# Succinylglutamate desuccinylase/aspartoacylase domain-containing protein: mutations in a designed minibinder

The target is the succinylglutamate desuccinylase/aspartoacylase domain-containing protein from Burkholderia; the sequence shown may be one domain of it.

Target sequence: MISSADSGRDAAWLDDFLALTLAGGTPPAHAGECAAHAVRWRWLGDGLLQFEPVDATRRMQSVLVSAGVHGDESAPIELLSMLVRDIAHGALPLRCRLLVALGNPGAMRAGERYLDDDLNRLFGGRHAPLATSREAPRAAQLEAAASAFFATAGRARG

Starting binder sequence: QDGAGVFEAMAELEDEIKKELKEKGIDIELLKNLIMVNGEGKKPAAIFKNKENMKVLRALLAEGENPDEAFEKLKELVKKELQ

Every structure and every statement about binding below comes from computation, not from experiment.

## Helix 1 and the end of helix 3

In the first round, E14Y + E63L was predicted to have no effect on binding, and the starting design remained the running best. Binder E14, on helix 1, had hydrogen-bonded to target N120; Y14 instead lay against H70 and hydrogen-bonded to R113. E63, in the loop after helix 3, had only grazed target R95, and L63 made no steady contact. Elsewhere, binder K32 lost H70 and F48 lost P76. Tyrosine is both aromatic and polar, so its new contacts may simply have offset those lost.

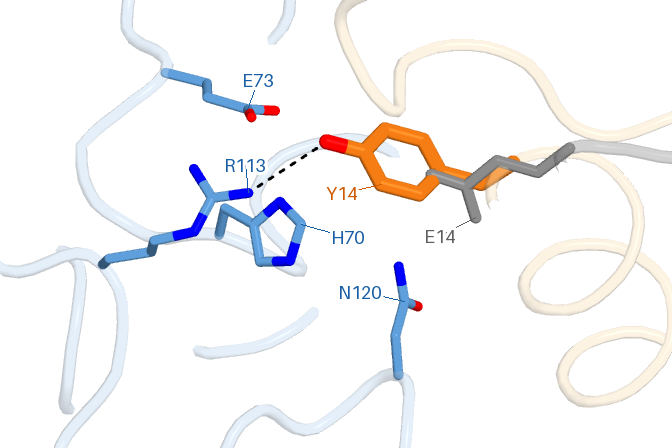
E14Y on the binder, with target residues H70, E73, R113 and N120. In every panel, a dashed line is a polar contact in that particular model; the text goes by what most predictions agree on, which may be fewer bonds.

Binding to the target after L60N + P67G was predicted, tentatively, to be greatly improved, and both mutations were carried forward. On helix 3, L60 had brushed target C96, while N60 lightly met Q61 and V63. At the start of helix 4, P67 had rested on Q61, which G67 scarcely reached. The whole binder shifted: M10 now covered target L64 and I35 covered P76, although E8 lost G124, E29 lost its salt bridge with R113, K32 lost H70, and E14 came near the like-charged E73. With so little contact at the mutated sites, the shift probably mattered more, but the two mutations cannot be separated.

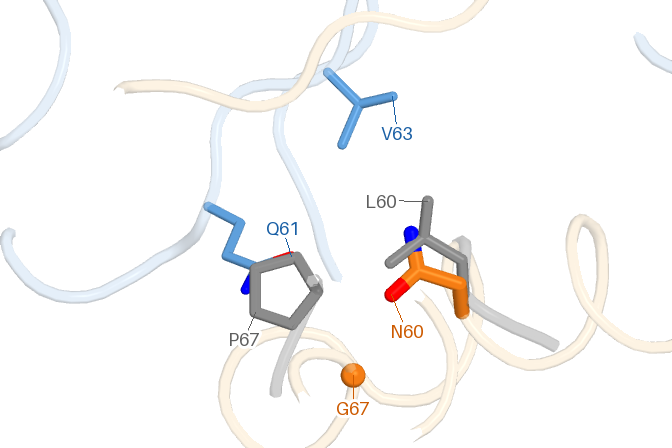
L60N and P67G on the binder, with target residues Q61 and V63.

## The N-terminal end and strand 1

D2E + E8K + N38K: predicted binding improved over the running best, and this design replaced it. Residue 2, in the loop before helix 1, made no steady contact before or after. E8 gave up a salt bridge with target R126, and K8 settled against F123. On strand 1, K38 kept the backbone pairing with target L64 and added packing against F150. Binder A4 also gained a backbone hydrogen bond to S147, and E40 reached S62. Lysine's long hydrocarbon chain may suit F150, though no single mutation can claim the gain.

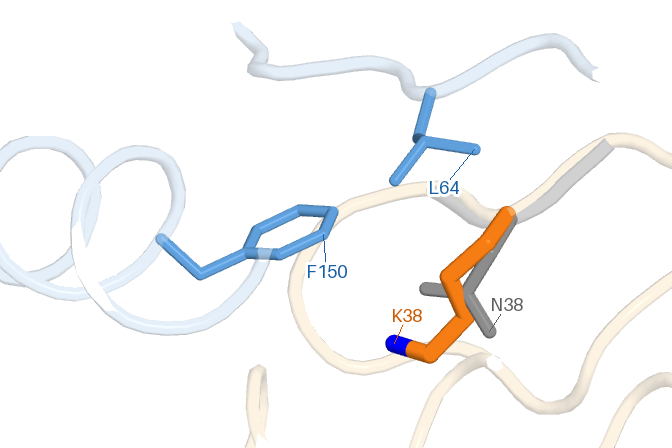
N38K on the binder, with target residues L64 and F150.

The next round tested V6W + E40N, and the predicted direction for binding was sharply downward; the running best stood. V6, on helix 1, had covered target F150. E40, in the loop after strand 1, had paired with S62 through its backbone and lain against S62, F150 and A153. The model could not place the variant reliably, so its new contacts are unknown. Tryptophan is far larger than valine and may not have fitted beside F150, but E40N could also have contributed.

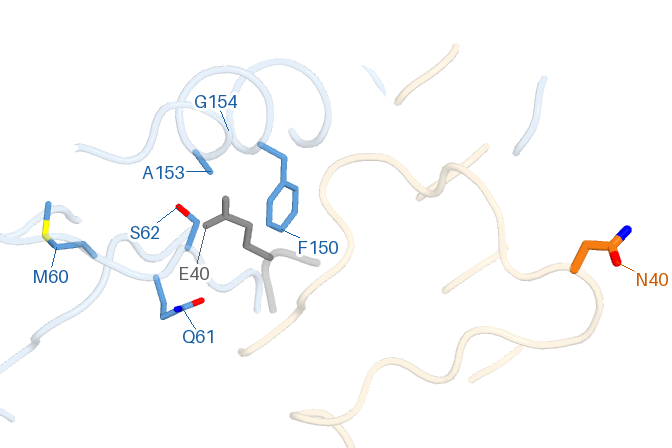
E40N on the binder, laid onto the earlier design's pose, with target residues M60, Q61, S62, F150, A153 and G154.

V6I + M36E was predicted to weaken binding greatly and was not kept. V6 again started against target F150, while M36, on strand 1, contributed a backbone pairing with S66. No trustworthy arrangement of the variant emerged. Exchanging a nonpolar methionine for a negatively charged glutamate is a plausible cause, but V6I was changed in the same design.

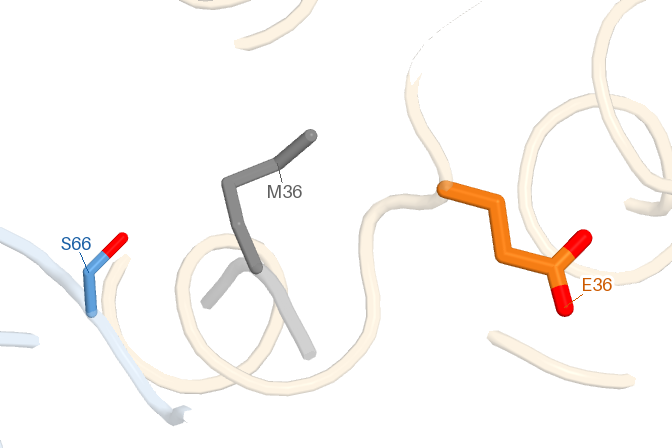
M36E on the binder, laid onto the earlier design's pose, with target residue S66.

Binding to the target after F7Y + K8Y + E40M was predicted, tentatively, to be much reduced, leaving the running best in place. F7, on helix 1, had filled a nonpolar site formed by target L64, F123, L142 and A146; its neighbour K8 had covered F123, and E40 had held S62, F150 and A153. The predicted complex was too uncertain to show what replaced these contacts. Tyrosine's hydroxyl may be unwelcome in the site F7 occupied, though the three mutations were not tested apart.

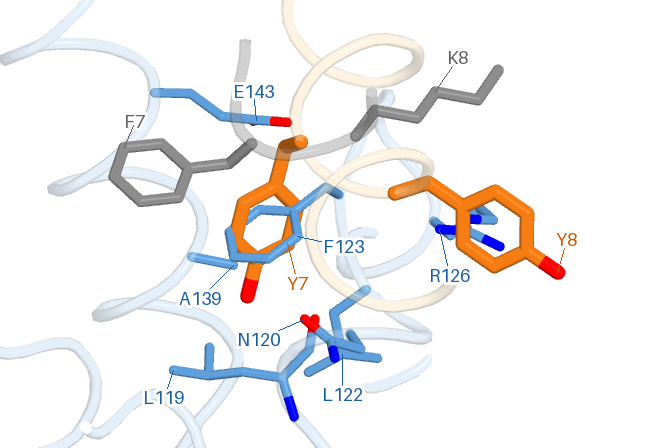
F7Y and K8Y on the binder, laid onto the earlier design's pose, with target residues including L119, N120, L122, F123 and R126.

## Helix 3 and the loop that follows

F7A + K32R + L61I: predicted binding deteriorated versus the running best, which was retained. A7 kept only F123 of the four target residues F7 had covered. On helix 2, R32 preserved the salt bridge with target D72 and the packing on E73, and added a hydrogen bond to the D72 backbone. On helix 3, I61 lost V63 and L92 but kept L83, C96, L98 and the backbone pairing with R95. Binder F71 gained V63. Alanine's small size probably left nonpolar target surface exposed, while L61I may have added to the loss.

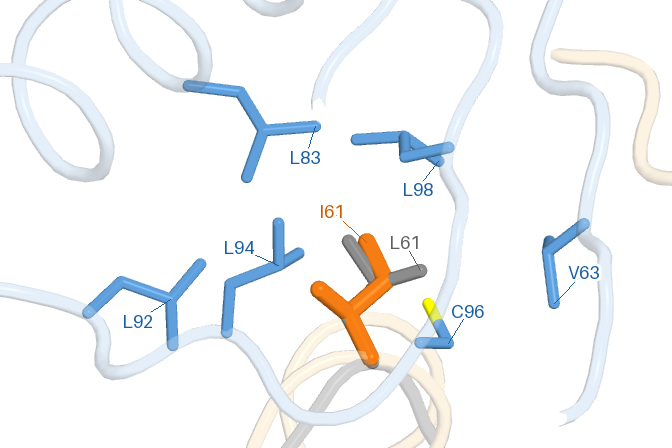
L61I on the binder, with target residues V63, L83, L92, L94, C96 and L98.

For E65D + D68S, the predicted direction for binding was strongly downward, and neither mutation was adopted. E65, in the loop before helix 4, had hydrogen-bonded through its side chain to the backbone of target R59 and lain against that residue; D65 made no steady contact. D68, on helix 4, had only skimmed Q61, and S68 lost even that. Binder M54 also left L79, and L61 left L98. Aspartate carries the same charge as glutamate but is shorter, so it may not have reached R59.

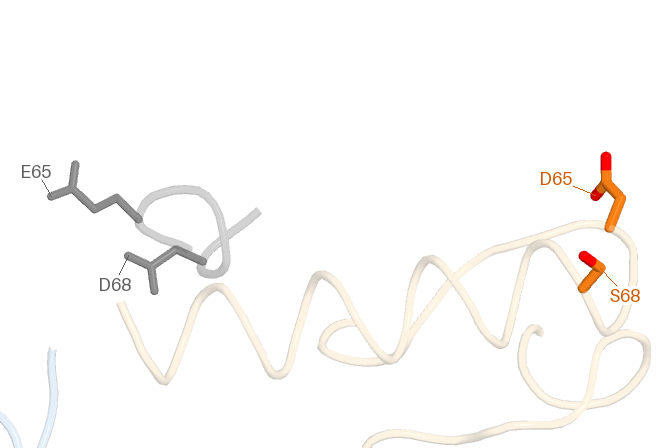
E65D and D68S on the binder, with no target residue close enough to be drawn.

## Strand 1 against the neighbouring helices

A4S + L34E was predicted to weaken binding greatly, so the running best stood. A4, near the start of helix 1, had made a backbone hydrogen bond to target S147; S4 merely brushed E143 and S147. L34, on strand 1, had lightly touched A67 and P76, and E34 had no steady partner. The binder also adopted a different pose. A charged glutamate beside nonpolar A67 and P76 was probably unfavorable, but the share due to A4S is unresolved.

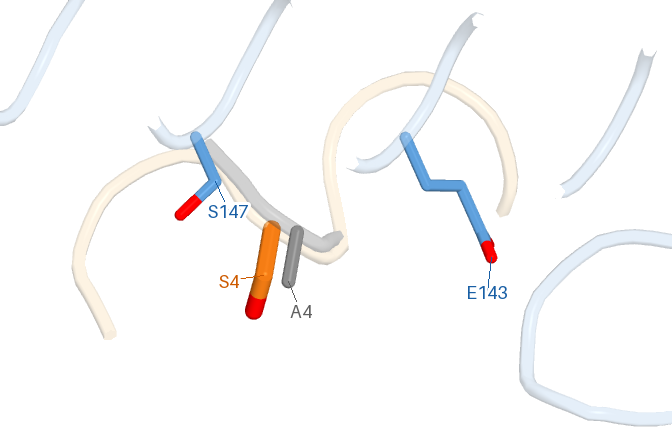
A4S on the binder, with target residues E143 and S147.

Binding to the target after K38A + L57E + L61F was predicted, tentatively, to be reduced, and the design was set aside. A38 kept the backbone pairing with target L64 but lost F150. On helix 3, E57 no longer covered V65, and F61 kept V63 while losing L83, L92, C96, L98 and the backbone bond with R95. As the pose shifted, M10 gained S66 and L74 gained L83, but A4 lost S147, K32 its salt bridge with D72, and E40 its packing on S62. Glutamate's charge probably suits nonpolar V65 poorly; the other two mutations may also have hurt.

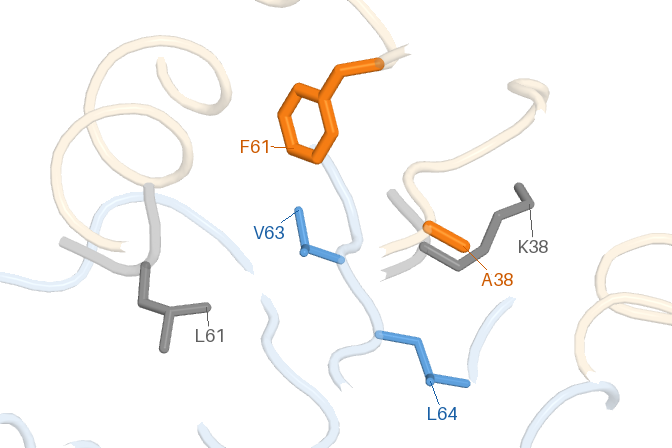
L61F and K38A on the binder, with target residues V63 and L64.

K32R + R58H + G64Y: predicted binding deteriorated greatly versus the running best, which did not change. R32 again held target D72 and E73 and hydrogen-bonded to the D72 backbone, but now sat near the like-charged R113. On helix 3, binder R58 had bridged to D86 and covered L92; H58 met L83 and L92 but lost D86. Y64, in the following loop, grazed R95 and no longer touched Q61. Histidine is usually uncharged at neutral pH, so it may be a poor partner for D86, although the other mutations could share the blame.

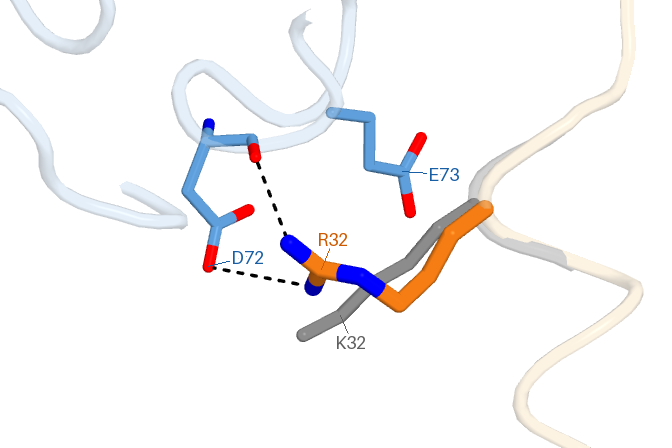
K32R on the binder, with target residues D72 and E73.

The round with G3P + I35L + R58K had a steeply downward predicted direction for binding, and nothing was carried over. G3, in the loop before helix 1, had lightly touched target E143, A146, S147 and F150. I35, on strand 1, had covered P76, L79 and L80, and binder R58 had bridged to D86. The variant's placement was too unsure to interpret. I35L and R58K both preserve the general character of the side chain, so the old contacts do not explain so large a drop; proline's stiffer backbone is one possibility.

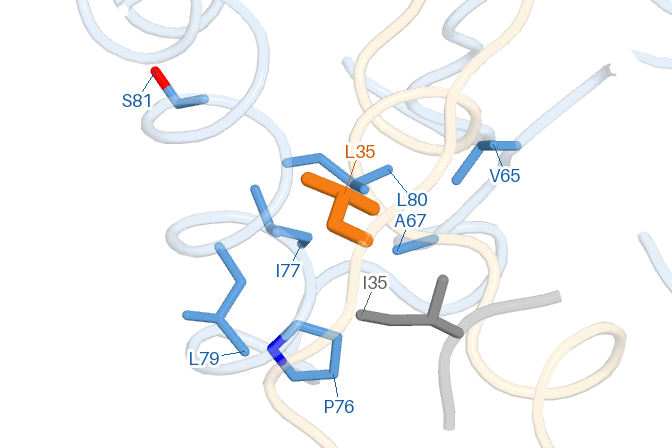
I35L on the binder, laid onto the earlier design's pose, with target residues including V65, A67, P76, L79 and L80.

A11E + K32I + L57I was predicted to weaken binding greatly, and the running best was kept. E11, on helix 1, still lay against target N120. I32 lost both the salt bridge with D72 and the packing on E73, while I57 no longer covered V65. The pose shifted, bringing V6 to A146, L34 to V65 and F71 to A75, but A4 lost S147 and I35 lost P76 and L79. Uncharged isoleucine cannot form a salt bridge with D72, a likely part of the loss, with L57I also implicated.

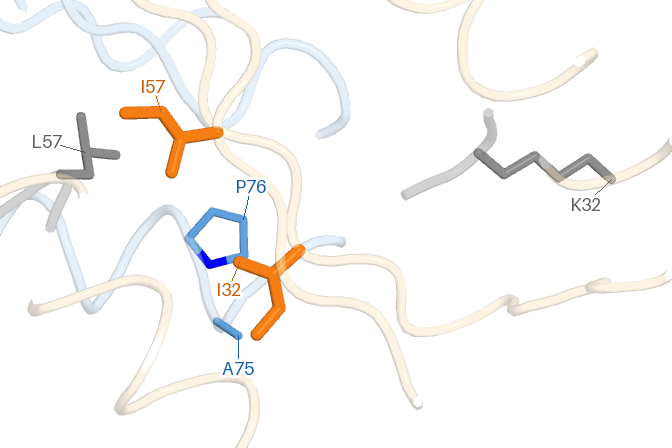
K32I and L57I on the binder, with target residues A75 and P76.

## Strand pairing and the edges of the interface

Binding to the target after M36F + N60L was predicted, tentatively, to be much reduced; the running best survived. F36 paired through its backbone with target L64 instead of S66 and lay against F150, while L34 took over the S66 pairing. L60 skimmed C96 where N60 had touched V63. K32 gained H70 and M54 gained L83, but A4 lost S147 and A11 lost N120; E14 moved away from like-charged E73. The strand had returned to the starting design's pairing, which may be less favorable, but the contacts do not settle the cause.

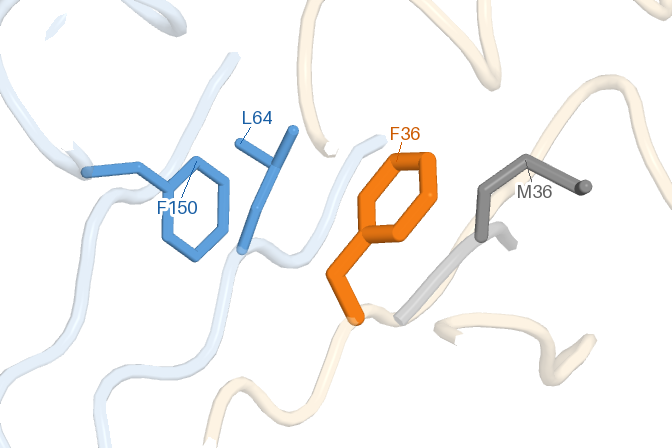
M36F on the binder, with target residues L64 and F150.

F7W + K8E + E40Y: predicted binding held steady versus the running best, which therefore stayed. W7 covered target L64, S66, A101, F123, L142 and E143, and its side chain hydrogen-bonded to the L142 backbone. E8 only brushed F123, G124 and R126. Y40 kept its backbone pairing with S62 and its packing on F150 and A153. Binder E2 gained F150, while A4 lost S147. Tryptophan's broad aromatic surface may suit this site, with losses elsewhere cancelling any benefit.

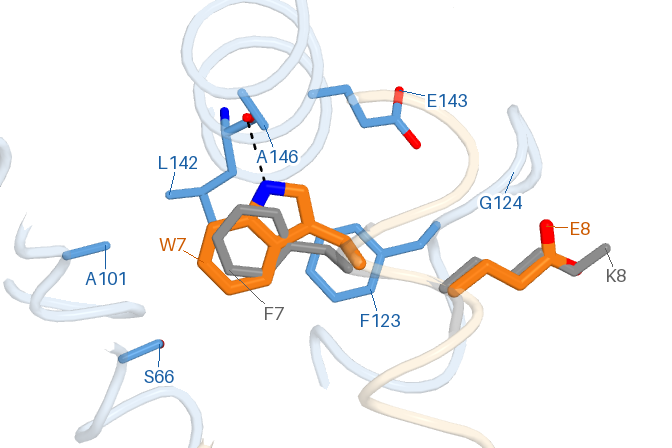
F7W and K8E on the binder, with target residues including S66, F123, G124, L142 and E143.

With I35K + D68S, the predicted direction for binding was steeply downward, and the design was dropped. I35 had lain against target P76, L79 and L80, while D68 had scarcely met Q61. No dependable pose was obtained for the variant. Lysine's positive charge was probably costly against that nonpolar patch, though D68S was present as well.

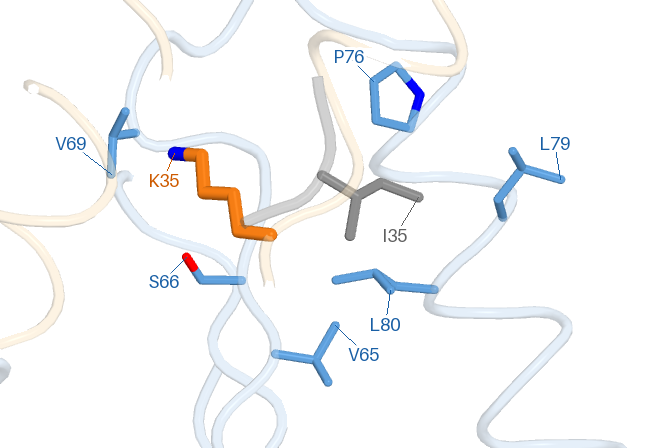
I35K on the binder, laid onto the earlier design's pose, with target residues V65, S66, V69, P76, L79 and L80.

M36F + K49S + G64S was predicted to improve binding, and it became the running best. This time F36 kept the backbone pairing with target S66. In the loop after strand 2, K49 had covered L79, while S49 met P76. S64 made a backbone hydrogen bond to target R58 and lay against R95. E2 gained F150, and E40's side chain hydrogen-bonded to the S62 backbone, though E40 lost F150 and I35 lost L79. Small, polar serine may sit comfortably beside R95, but the three contributions remain unseparated.

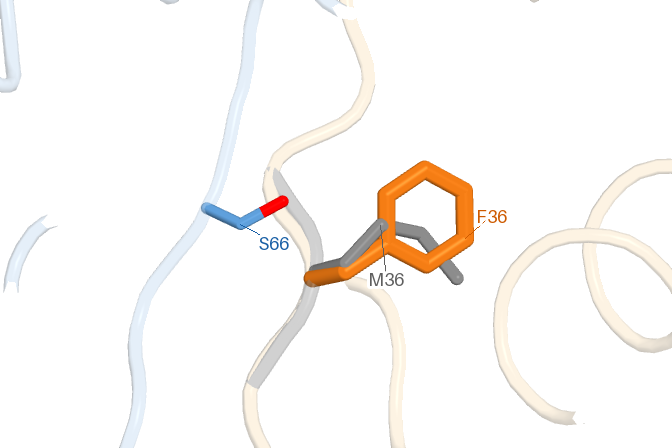
M36F on the binder, with target residue S66.

Binding to the target after V6A + V37I + R58I was predicted, tentatively, to be much reduced, and the running best was not replaced. A6 only grazed target L64, A146 and F150. I37, on strand 1, lay more firmly on V65. I58 kept L92 but lost L83 and the salt bridge with D86. F7 gained A101, K8 gained G124 and M10 gained S66, while E2 lost F150 and E40 lost its side-chain contacts with S62. Isoleucine has no charge to offer D86, a probable cost, though V6A also removed contact.

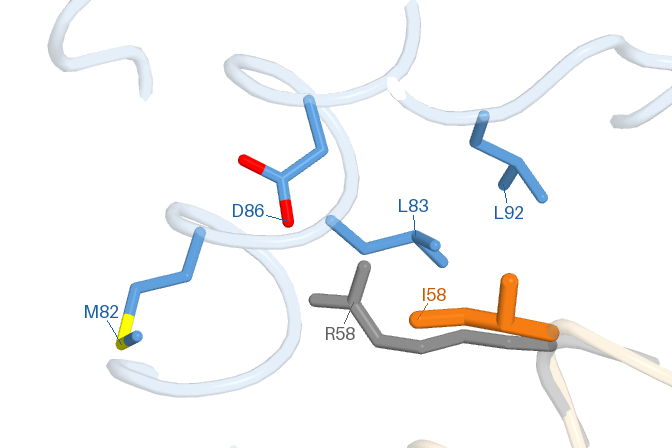
R58I on the binder, with target residues M82, L83, D86 and L92.

## The assembled interface

The best design overall was the one that gained M36F + K49S + G64S, on top of L60N + P67G and D2E + E8K + N38K. Its predicted binding was far better than that of the starting design.

Final binder sequence: QEGAGVFKAMAELEDEIKKELKEKGIDIELLKNLIFVKGEGKKPAAIFSNKENMKVLRANLAESENGDEAFEKLKELVKKELQ

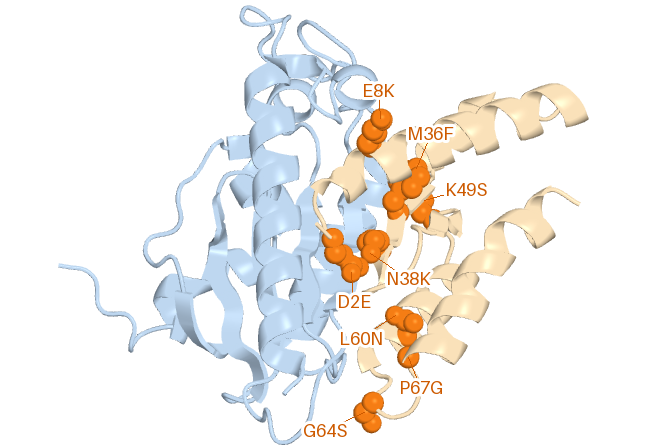
The whole final complex, with the target pale blue, the binder pale orange and the side chains changed from the start as orange spheres.

## What this target wants from a binder

The predictions favor a nonpolar core with charged partners around it. Position 7 calls for a large aromatic side chain against target L64, F123, L142 and A146: phenylalanine served well and tryptophan was tolerated in combination, while designs with tyrosine or alanine fared worse. Valine at 6, facing F150, outperformed every combination containing tryptophan, isoleucine or alanine there. Isoleucine at 35 and leucines at 57 and 61 cover P76, L80, V65 and the patch around L83, L92, C96 and L98; even nonpolar substitutes came with losses.

Strand 1 should keep its backbone pairing with S66 and L64, with lysine at 38 reaching F150. Around this core, a positive side chain at 32 suits D72, and arginine at 58 suits D86 while also covering L83 and L92. Glutamate at 65 appears preferable to aspartate near R59, and small serine at 64 was compatible with R95.

What to avoid, on these predictions, is charge at 34, 35, 36 or 57, and loss of the positive charge at 32 or 58. Most of these mutations were tested together, so the lessons about single positions remain provisional.